User: The target is large ribosomal subunit protein uL29 from Acidobacteriota.

Target sequence: MKLEELKDTKKIREFSLDQLKHEEKELKDQLLKLRFQLVAGQITNHNIIKAYKKGLARVKTVIVEKERSGAQNGK

Starting antibody Fv, with heavy (HC) and light (LC) chains each numbered sequentially: VH: QVQLVQSGAEVKKPGSSVKVSCKAFGGSLNDLFLSWVRQAPGQGLEWMGRIVAIFDYINYAQKFQGRVTLIADKSTNTAYMELSSLRSEDTAVYYCAGGDFEGDPISFDIWGQGTMVTVSS VL: DIQMTQSPSSLSASVGDRVTITCRASQGISDYLAWYQQKPEKAPKSLIYAADSLESGVPSRFSGSGSGTDFTLTISSLQPEDFATYYCQQLYRGLTTFGGGTKVEIK

The two are predicted to dock like this:
Amino acid sequence: MKLEELKDTKKIREFSLDQLKHEEKELKDQLLKLRFQLVAGQITNHNIIKAYKKGLARVKTVIVEKERSGAQNGK
Amino acid sequence: QVQLVQSGAEVKKPGSSVKVSCKAFGGSLNDLFLSWVRQAPGQGLEWMGRIVAIFDYINYAQKFQGRVTLIADKSTNTAYMELSSLRSEDTAVYYCAGGDFEGDPISFDIWGQGTMVTVSS
Amino acid sequence: DIQMTQSPSSLSASVGDRVTITCRASQGISDYLAWYQQKPEKAPKSLIYAADSLESGVPSRFSGSGSGTDFTLTISSLQPEDFATYYCQQLYRGLTTFGGGTKVEIK
């Protein structure tokens, strides 16, 4: 998922629950790499980390929304 | 929240070594950027080095290069700081400190309770 | 190494006072600056990250500002629990250093 998509909750909602769970794992891995690069001195712009962290929070929120809707609908 | 619990106070002679432990609870060492920070009595905070267990990455402050060894034991979820060739000016409280990957990347938001190491006579 | 010059080294203030503490970096560090509070015989507690972002659970009377070389921690209305020593820390480009600390004492 591109950073521009992560800033837009409407775009995030277009993904399926399974796709979002995959994206959550990818974002955590990408954040790990970025944070490591920051502490290792390989990058100088931590605002990209802030943007990805906010994007991850939005993805987690939409996952919870879809899980609640799926639980209701699955009955 | 991850909690860091350190080993007890130690009294050491000049020229010896000390090994302070830092055990993580409520999370894995693999999820942490972990540093060691010391504070001499009445003095400020001094960063000694960082270990990132998941990458096997260690970075030492220049002042401590050659005297400090950082270790992560993933099987016991415990980090260690070993400082060799001790001198009286190494008398300090030693902290393990850092943060996890999902926390804020620009701060140490998790701290151990500190371990007093006294180097004398 | 990047040196952090923190001032003042100590100050006396009354409850309700506005308190300002400064840190200056020996070179530009963007906003890679954190602030910590430490009470006697306790580990430091993180207050501010990225120069101006408040850590979760920290009272809104604490604020940070600055970028580049000059940074400020402000306590808008000092409370009894705010008497402590405060440290800045730079986290620029893989190495980190702390300022010398500022002890805030009751007047």

Expert: All structures and outcomes here are model predictions, untested by experiment.

User: What does HC Glu102→Trp + LC Tyr32→Arg do?

Expert: Predicted affinity falls, so the starting antibody remains the working design. Neither it nor this variant can be placed reliably on the target, leaving no contacts to explain the result.

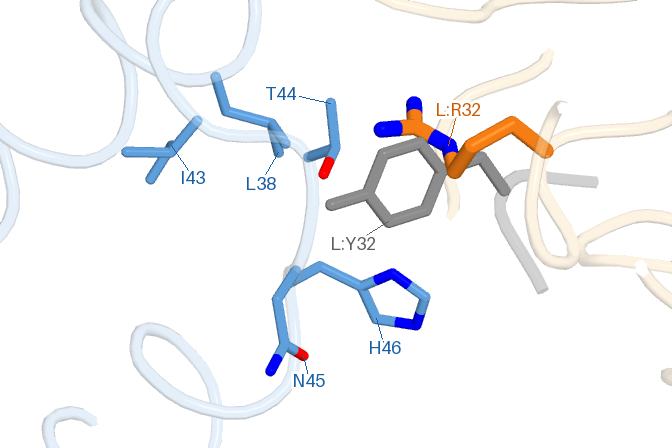
LC Tyr32→Arg near target Leu38, Thr44 and His46, with the old side chain gray, the new one orange and target residues blue. Each close-up shows one of several predicted models, with close polar atoms joined by dashes; some don't hold up in repeat predictions, and the text doesn't count them.

User: And HC Glu102→Asp?

Expert: Predicted affinity is about the same, and the mutation is not kept. The shorter acid, in CDR-H3, forms a modelled salt bridge with target Arg35, but this brings no evident advantage.

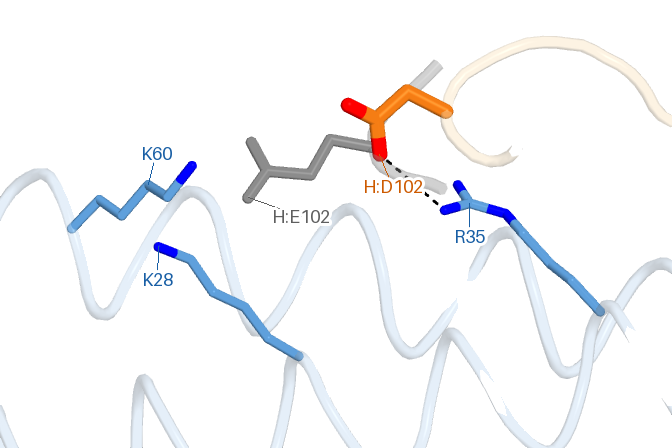
HC Glu102→Asp with target Lys28, Arg35 and Lys60.

User: What about HC Ile54→Phe + LC Arg93→Gln?

Expert: Predicted affinity rises sharply, and this becomes the working design. The antibody now has a well-defined placement, although HC Phe54 in CDR-H2 only grazes target Leu32, and LC Gln93 in CDR-L3 only grazes target Gly41. Removing a positive charge may suit this basic target, but such light contacts do not explain the gain, and neither mutation can be credited alone.

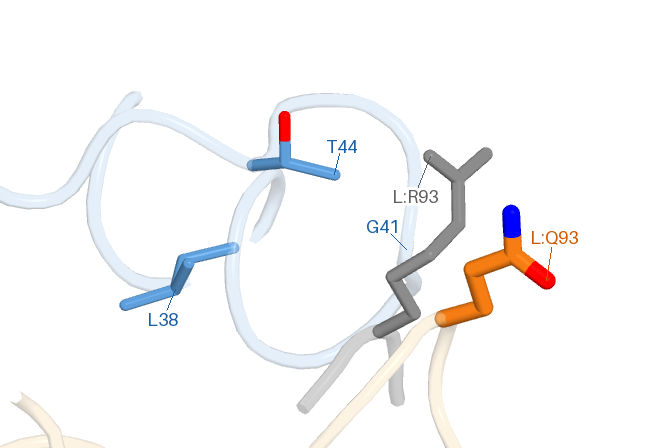
LC Arg93→Gln with target Leu38, Gly41 and Thr44.

User: How does HC Pro105→His fare?

Expert: It is predicted to weaken binding greatly, so proline stays. This CDR-H3 proline rests against target Arg35, and with histidine the placement becomes uncertain. The compact, rigid ring probably both fits the surface and shapes the loop.

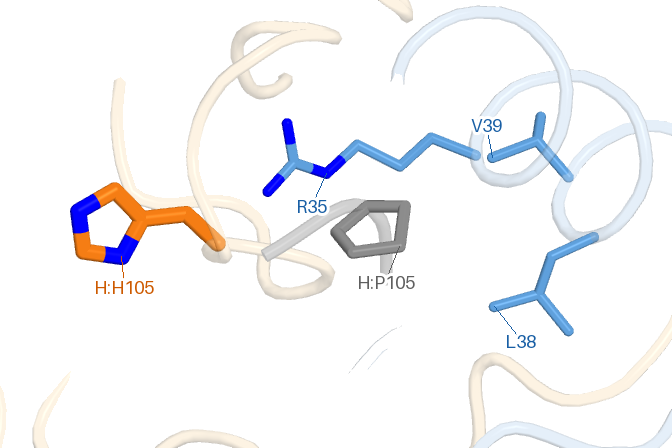
HC Pro105→His, overlaid on the earlier design's pose, with target Arg35, Leu38 and Val39.

User: What happens with HC Phe55→Thr?

Expert: The variant is far inferior by the score and is dropped. HC Phe55 in CDR-H2 covers target Leu32 and Phe36, a hydrophobic patch on a helix. Small, polar threonine probably cannot do the same, and no dependable binding arrangement emerges.

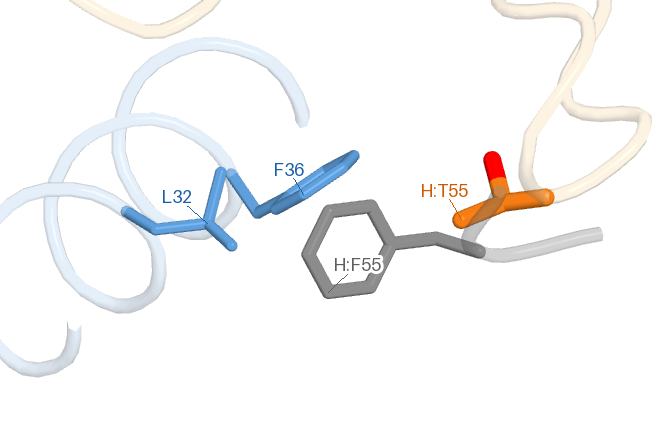
HC Phe55→Thr with target Leu32 and Phe36.

User: And LC Tyr32→Leu?

Expert: This step is predicted to strengthen binding and joins the working design. The CDR-L1 tyrosine lies against target Leu38 and His46 and hydrogen-bonds to the His46 backbone. Leucine gives up that bond and sits against target Leu38, Thr44 and Asn45.

Elsewhere, HC Asp104 gains packing and a hydrogen bond with target His46, and HC Tyr57 reaches target Val39, while HC Val52 leaves target Phe36 and LC Leu91 leaves target Val39. The smaller hydrophobic side chain may let the neighbouring loops settle more favorably.

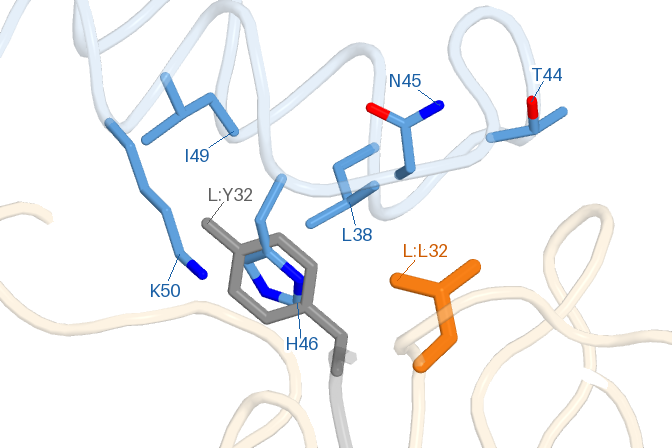
LC Tyr32→Leu with target Leu38, Thr44, Asn45 and His46.

User: What comes of HC Arg50→Met + HC Glu102→Val + HC Gly103→Asp + LC Gln93→Tyr?

Expert: Predicted affinity falls steeply, and none is kept. In the working design, HC Arg50 leans on target Val39 and the HC Glu102 backbone hydrogen-bonds to target Arg35, while the other two positions make only glancing contact. The variant has no reliable placement, so the cause cannot be narrowed down.

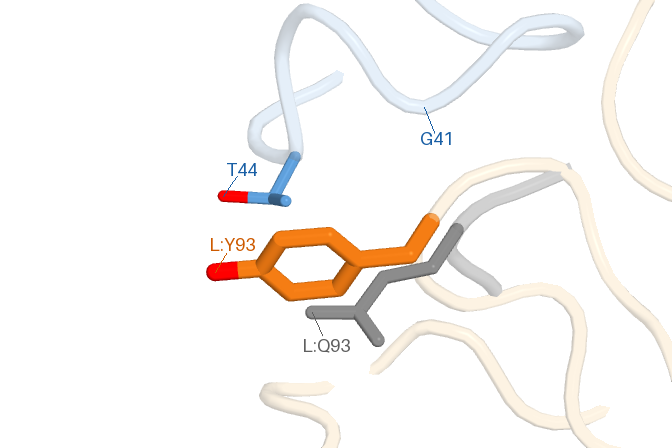
LC Gln93→Tyr with target Gly41 and Thr44.

User: What does HC Glu102→Asp do on the present working design?

Expert: The two are about level by the score, so glutamate stays. Both residues hydrogen-bond to target Arg35 through their backbone, which may be why side-chain length matters little.

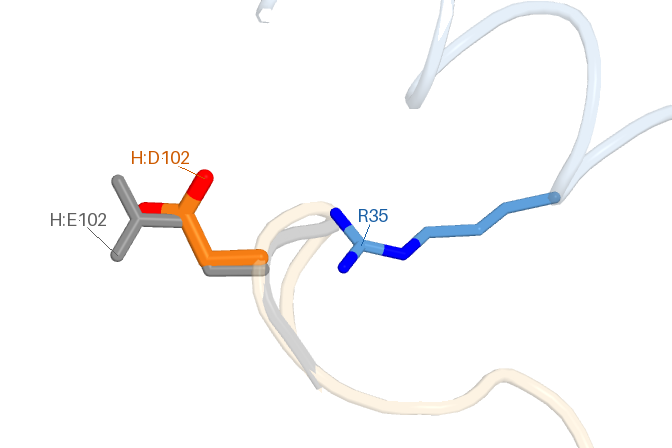
HC Glu102→Asp with target Arg35.

User: And LC Tyr92→Phe?

Expert: Predicted affinity holds steady, and tyrosine is retained. Neither ring makes lasting contact with the target here, so the hydroxyl seems to contribute little.

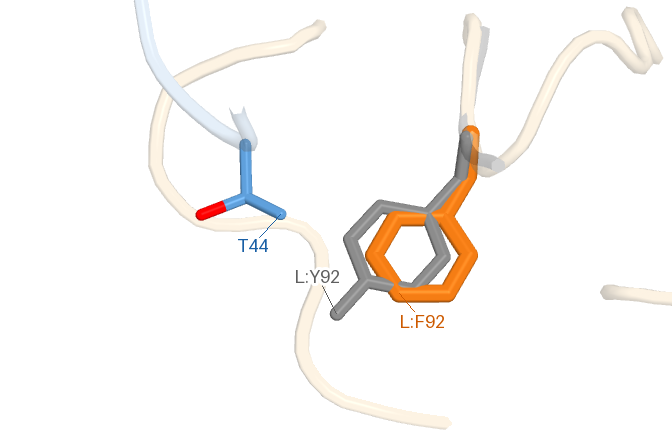
LC Tyr92→Phe with target Thr44.

User: How about HC Phe55→Lys + HC Phe101→Leu + HC Asp104→Met + LC Gln93→Lys?

Expert: This set is inferior by the score and is discarded. HC positions 55 and 101 both lose target Leu32, and HC Met104 trades the hydrogen bond to target His46 for packing against Ile49. New contacts, including LC Lys93 with target Thr44 and HC Phe54 with target Leu32, apparently do not compensate. Lost aromatic packing, the lost bond and added positive charge are all plausible causes.

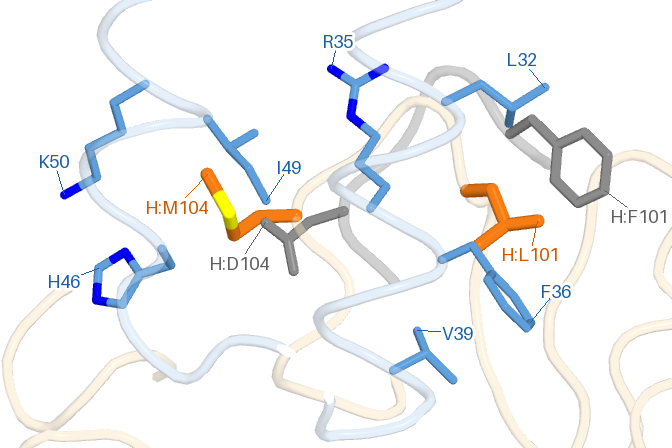
HC Asp104→Met + HC Phe101→Leu with target Leu32, Arg35, His46 and Ile49.

User: What follows from HC Phe54→Tyr + HC Phe55→Arg + HC Asp104→Tyr + LC Ser30→Asp?

Expert: Together they are predicted to weaken binding severely, so the working design stands. HC Tyr54 settles against target Leu32, but HC Arg55 loses that residue, and HC Tyr104 loses the hydrogen bond to target His46. LC position 30 stays peripheral. The antibody also shifts, and the backbone bonds to target Arg35 pass from HC positions 101 and 102 to 99 and 100, so the damage may be spread across the interface.

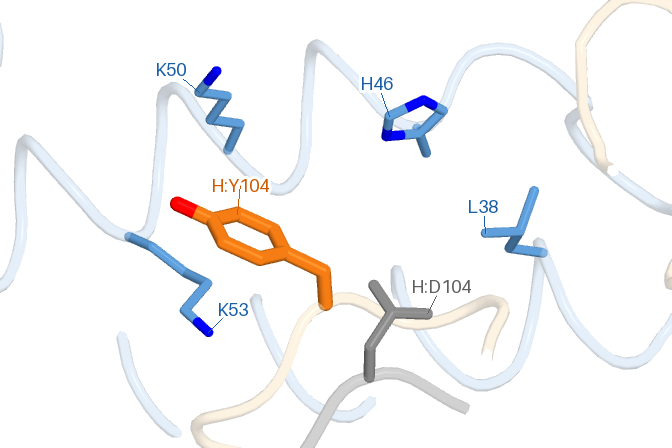
HC Asp104→Tyr with target Leu38, His46, Lys50 and Lys53.

User: And LC Gly94→Tyr?

Expert: Predicted affinity falls a long way, so glycine stays. It skims target Val39, Ala40 and Gly41, where a helix turns into a loop. Tyrosine presses on Ala40, while LC Asp31 loses its hydrogen bonds to target His46 and HC Tyr57 loses target Val39. HC Asp104 gains salt bridges to target Arg35 and Lys53, but the ring probably takes up room needed for a close fit.

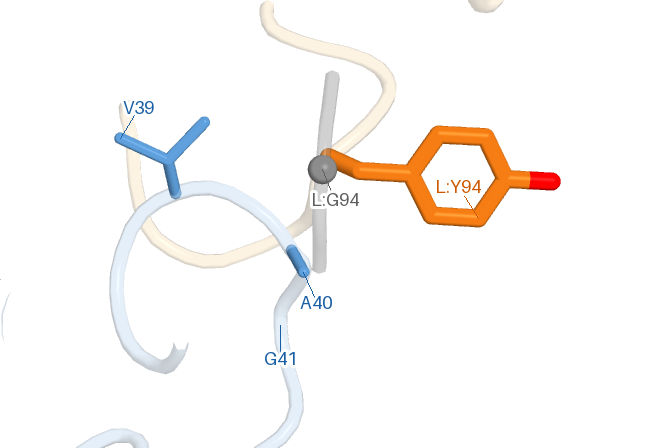
LC Gly94→Tyr with target Val39, Ala40 and Gly41.

User: What about HC Gly99→Val + HC Glu102→Asp + HC Ile106→Thr + LC Gln93→Gly?

Expert: The variant is superior by the score, and all four enter the working design. HC position 99 still has no stable target contact, HC Asp102 loses the backbone bond to target Arg35, and HC position 106 still just brushes target His46. LC position 93 now skims target Gly41 and Thr44 instead of Ala40 and Gly41. Other contacts disappear, including HC Pro105 with target Leu38, so the contacts do not explain the gain. A change in loop shape or flexibility is one possibility.

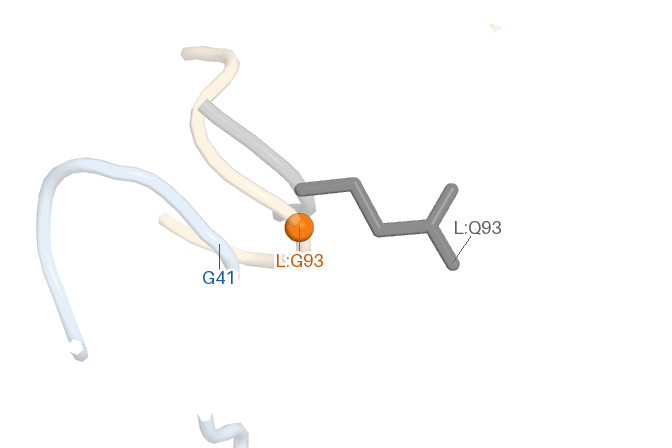
LC Gln93→Gly with target Gly41.

User: How does HC Phe55→Arg + LC Leu32→Glu + LC Tyr92→Lys + LC Gly93→Tyr fare?

Expert: Predicted affinity falls heavily, and the set is dropped. HC Arg55 keeps target Phe36 but loses target Leu32, and LC Glu32 keeps target His46 but loses target Leu38. LC Lys92 replaces packing against target Thr44 with a hydrogen bond to its backbone, and LC Tyr93 rests on the same threonine. Putting charges against two hydrophobic spots is a likely cost, though this step isolates neither.

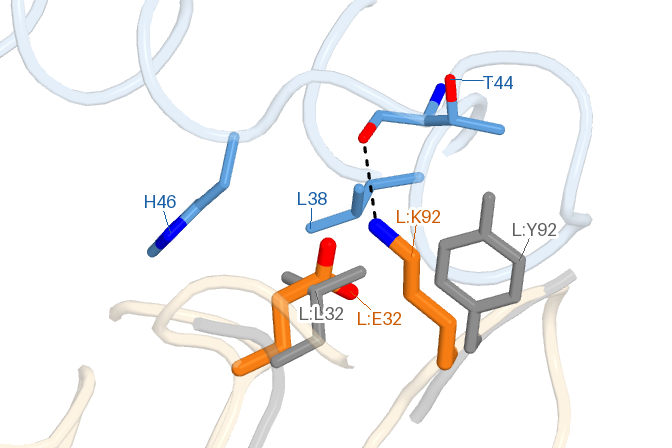
LC Leu32→Glu + LC Tyr92→Lys with target Leu38, Thr44 and His46.

User: And HC Phe101→Pro + HC Gly103→Ala?

Expert: The pair is predicted to weaken binding and is not kept. Proline preserves the backbone bond to target Arg35 but loses the phenyl ring's contact with target Leu32. HC Ala103 adds a backbone bond to Arg35, which glycine only brushes, and HC Phe33 reaches target Leu32. The missing ring or a stiffer loop may outweigh these gains.

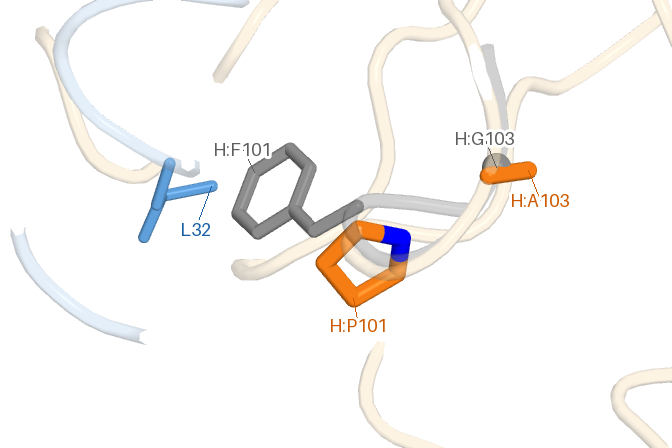
HC Phe101→Pro + HC Gly103→Ala with target Leu32.

User: Which design comes out best overall?

Expert: The working design, whose predicted affinity is far above that of the start. It carries HC Ile54→Phe + HC Gly99→Val + HC Glu102→Asp + HC Ile106→Thr + LC Tyr32→Leu + LC Arg93→Gly.

Final sequence: VH: QVQLVQSGAEVKKPGSSVKVSCKAFGGSLNDLFLSWVRQAPGQGLEWMGRIVAFFDYINYAQKFQGRVTLIADKSTNTAYMELSSLRSEDTAVYYCAGVDFDGDPTSFDIWGQGTMVTVSS VL: DIQMTQSPSSLSASVGDRVTITCRASQGISDLLAWYQQKPEKAPKSLIYAADSLESGVPSRFSGSGSGTDFTLTISSLQPEDFATYYCQQLYGGLTTFGGGTKVEIK

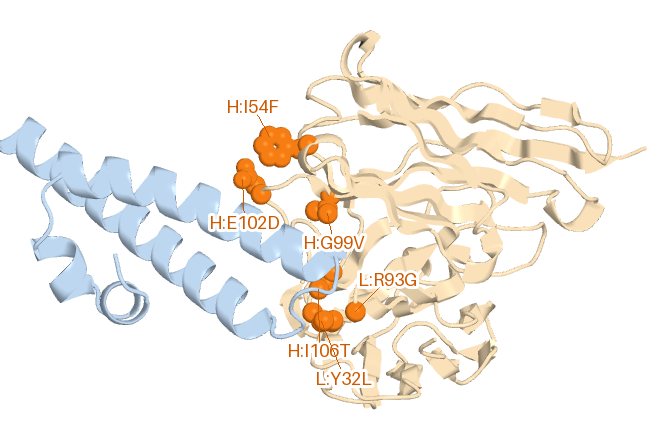
The final complex, with the target pale blue, the binder pale orange and side chains that differ from the start as orange spheres.

User: What does this target want from a binder?

Expert: The predictions favor hydrophobic, largely aromatic cover for target Leu32, Phe36 and Val39, supplied by HC Phe33, Val52, Phe55, Tyr57 and Phe101. Target Arg35 is met by the compact ring of HC Pro105 and the backbone of HC Phe101, while HC Arg50 hydrogen-bonds to the target Val39 backbone.

Alongside, they favor leucine over tyrosine at LC position 32, against target Leu38 and His46. Acids serve the polar edge, with HC Asp104 hydrogen-bonding to target His46 and LC Asp31 pairing with target Lys50. LC Tyr92 rests on target Thr44.

Single mutations give the firmest support for HC Phe55, HC Pro105, LC Leu32 and LC Gly94. The predictions disfavor a polar residue at HC 55, histidine at HC 105 and bulk at LC 94. Less certainly, because these changes only come in combinations, they also disfavor charge at HC 55 or LC 32, removing the aromatic ring at HC 101, replacing HC Asp104, and large or basic residues at LC 93.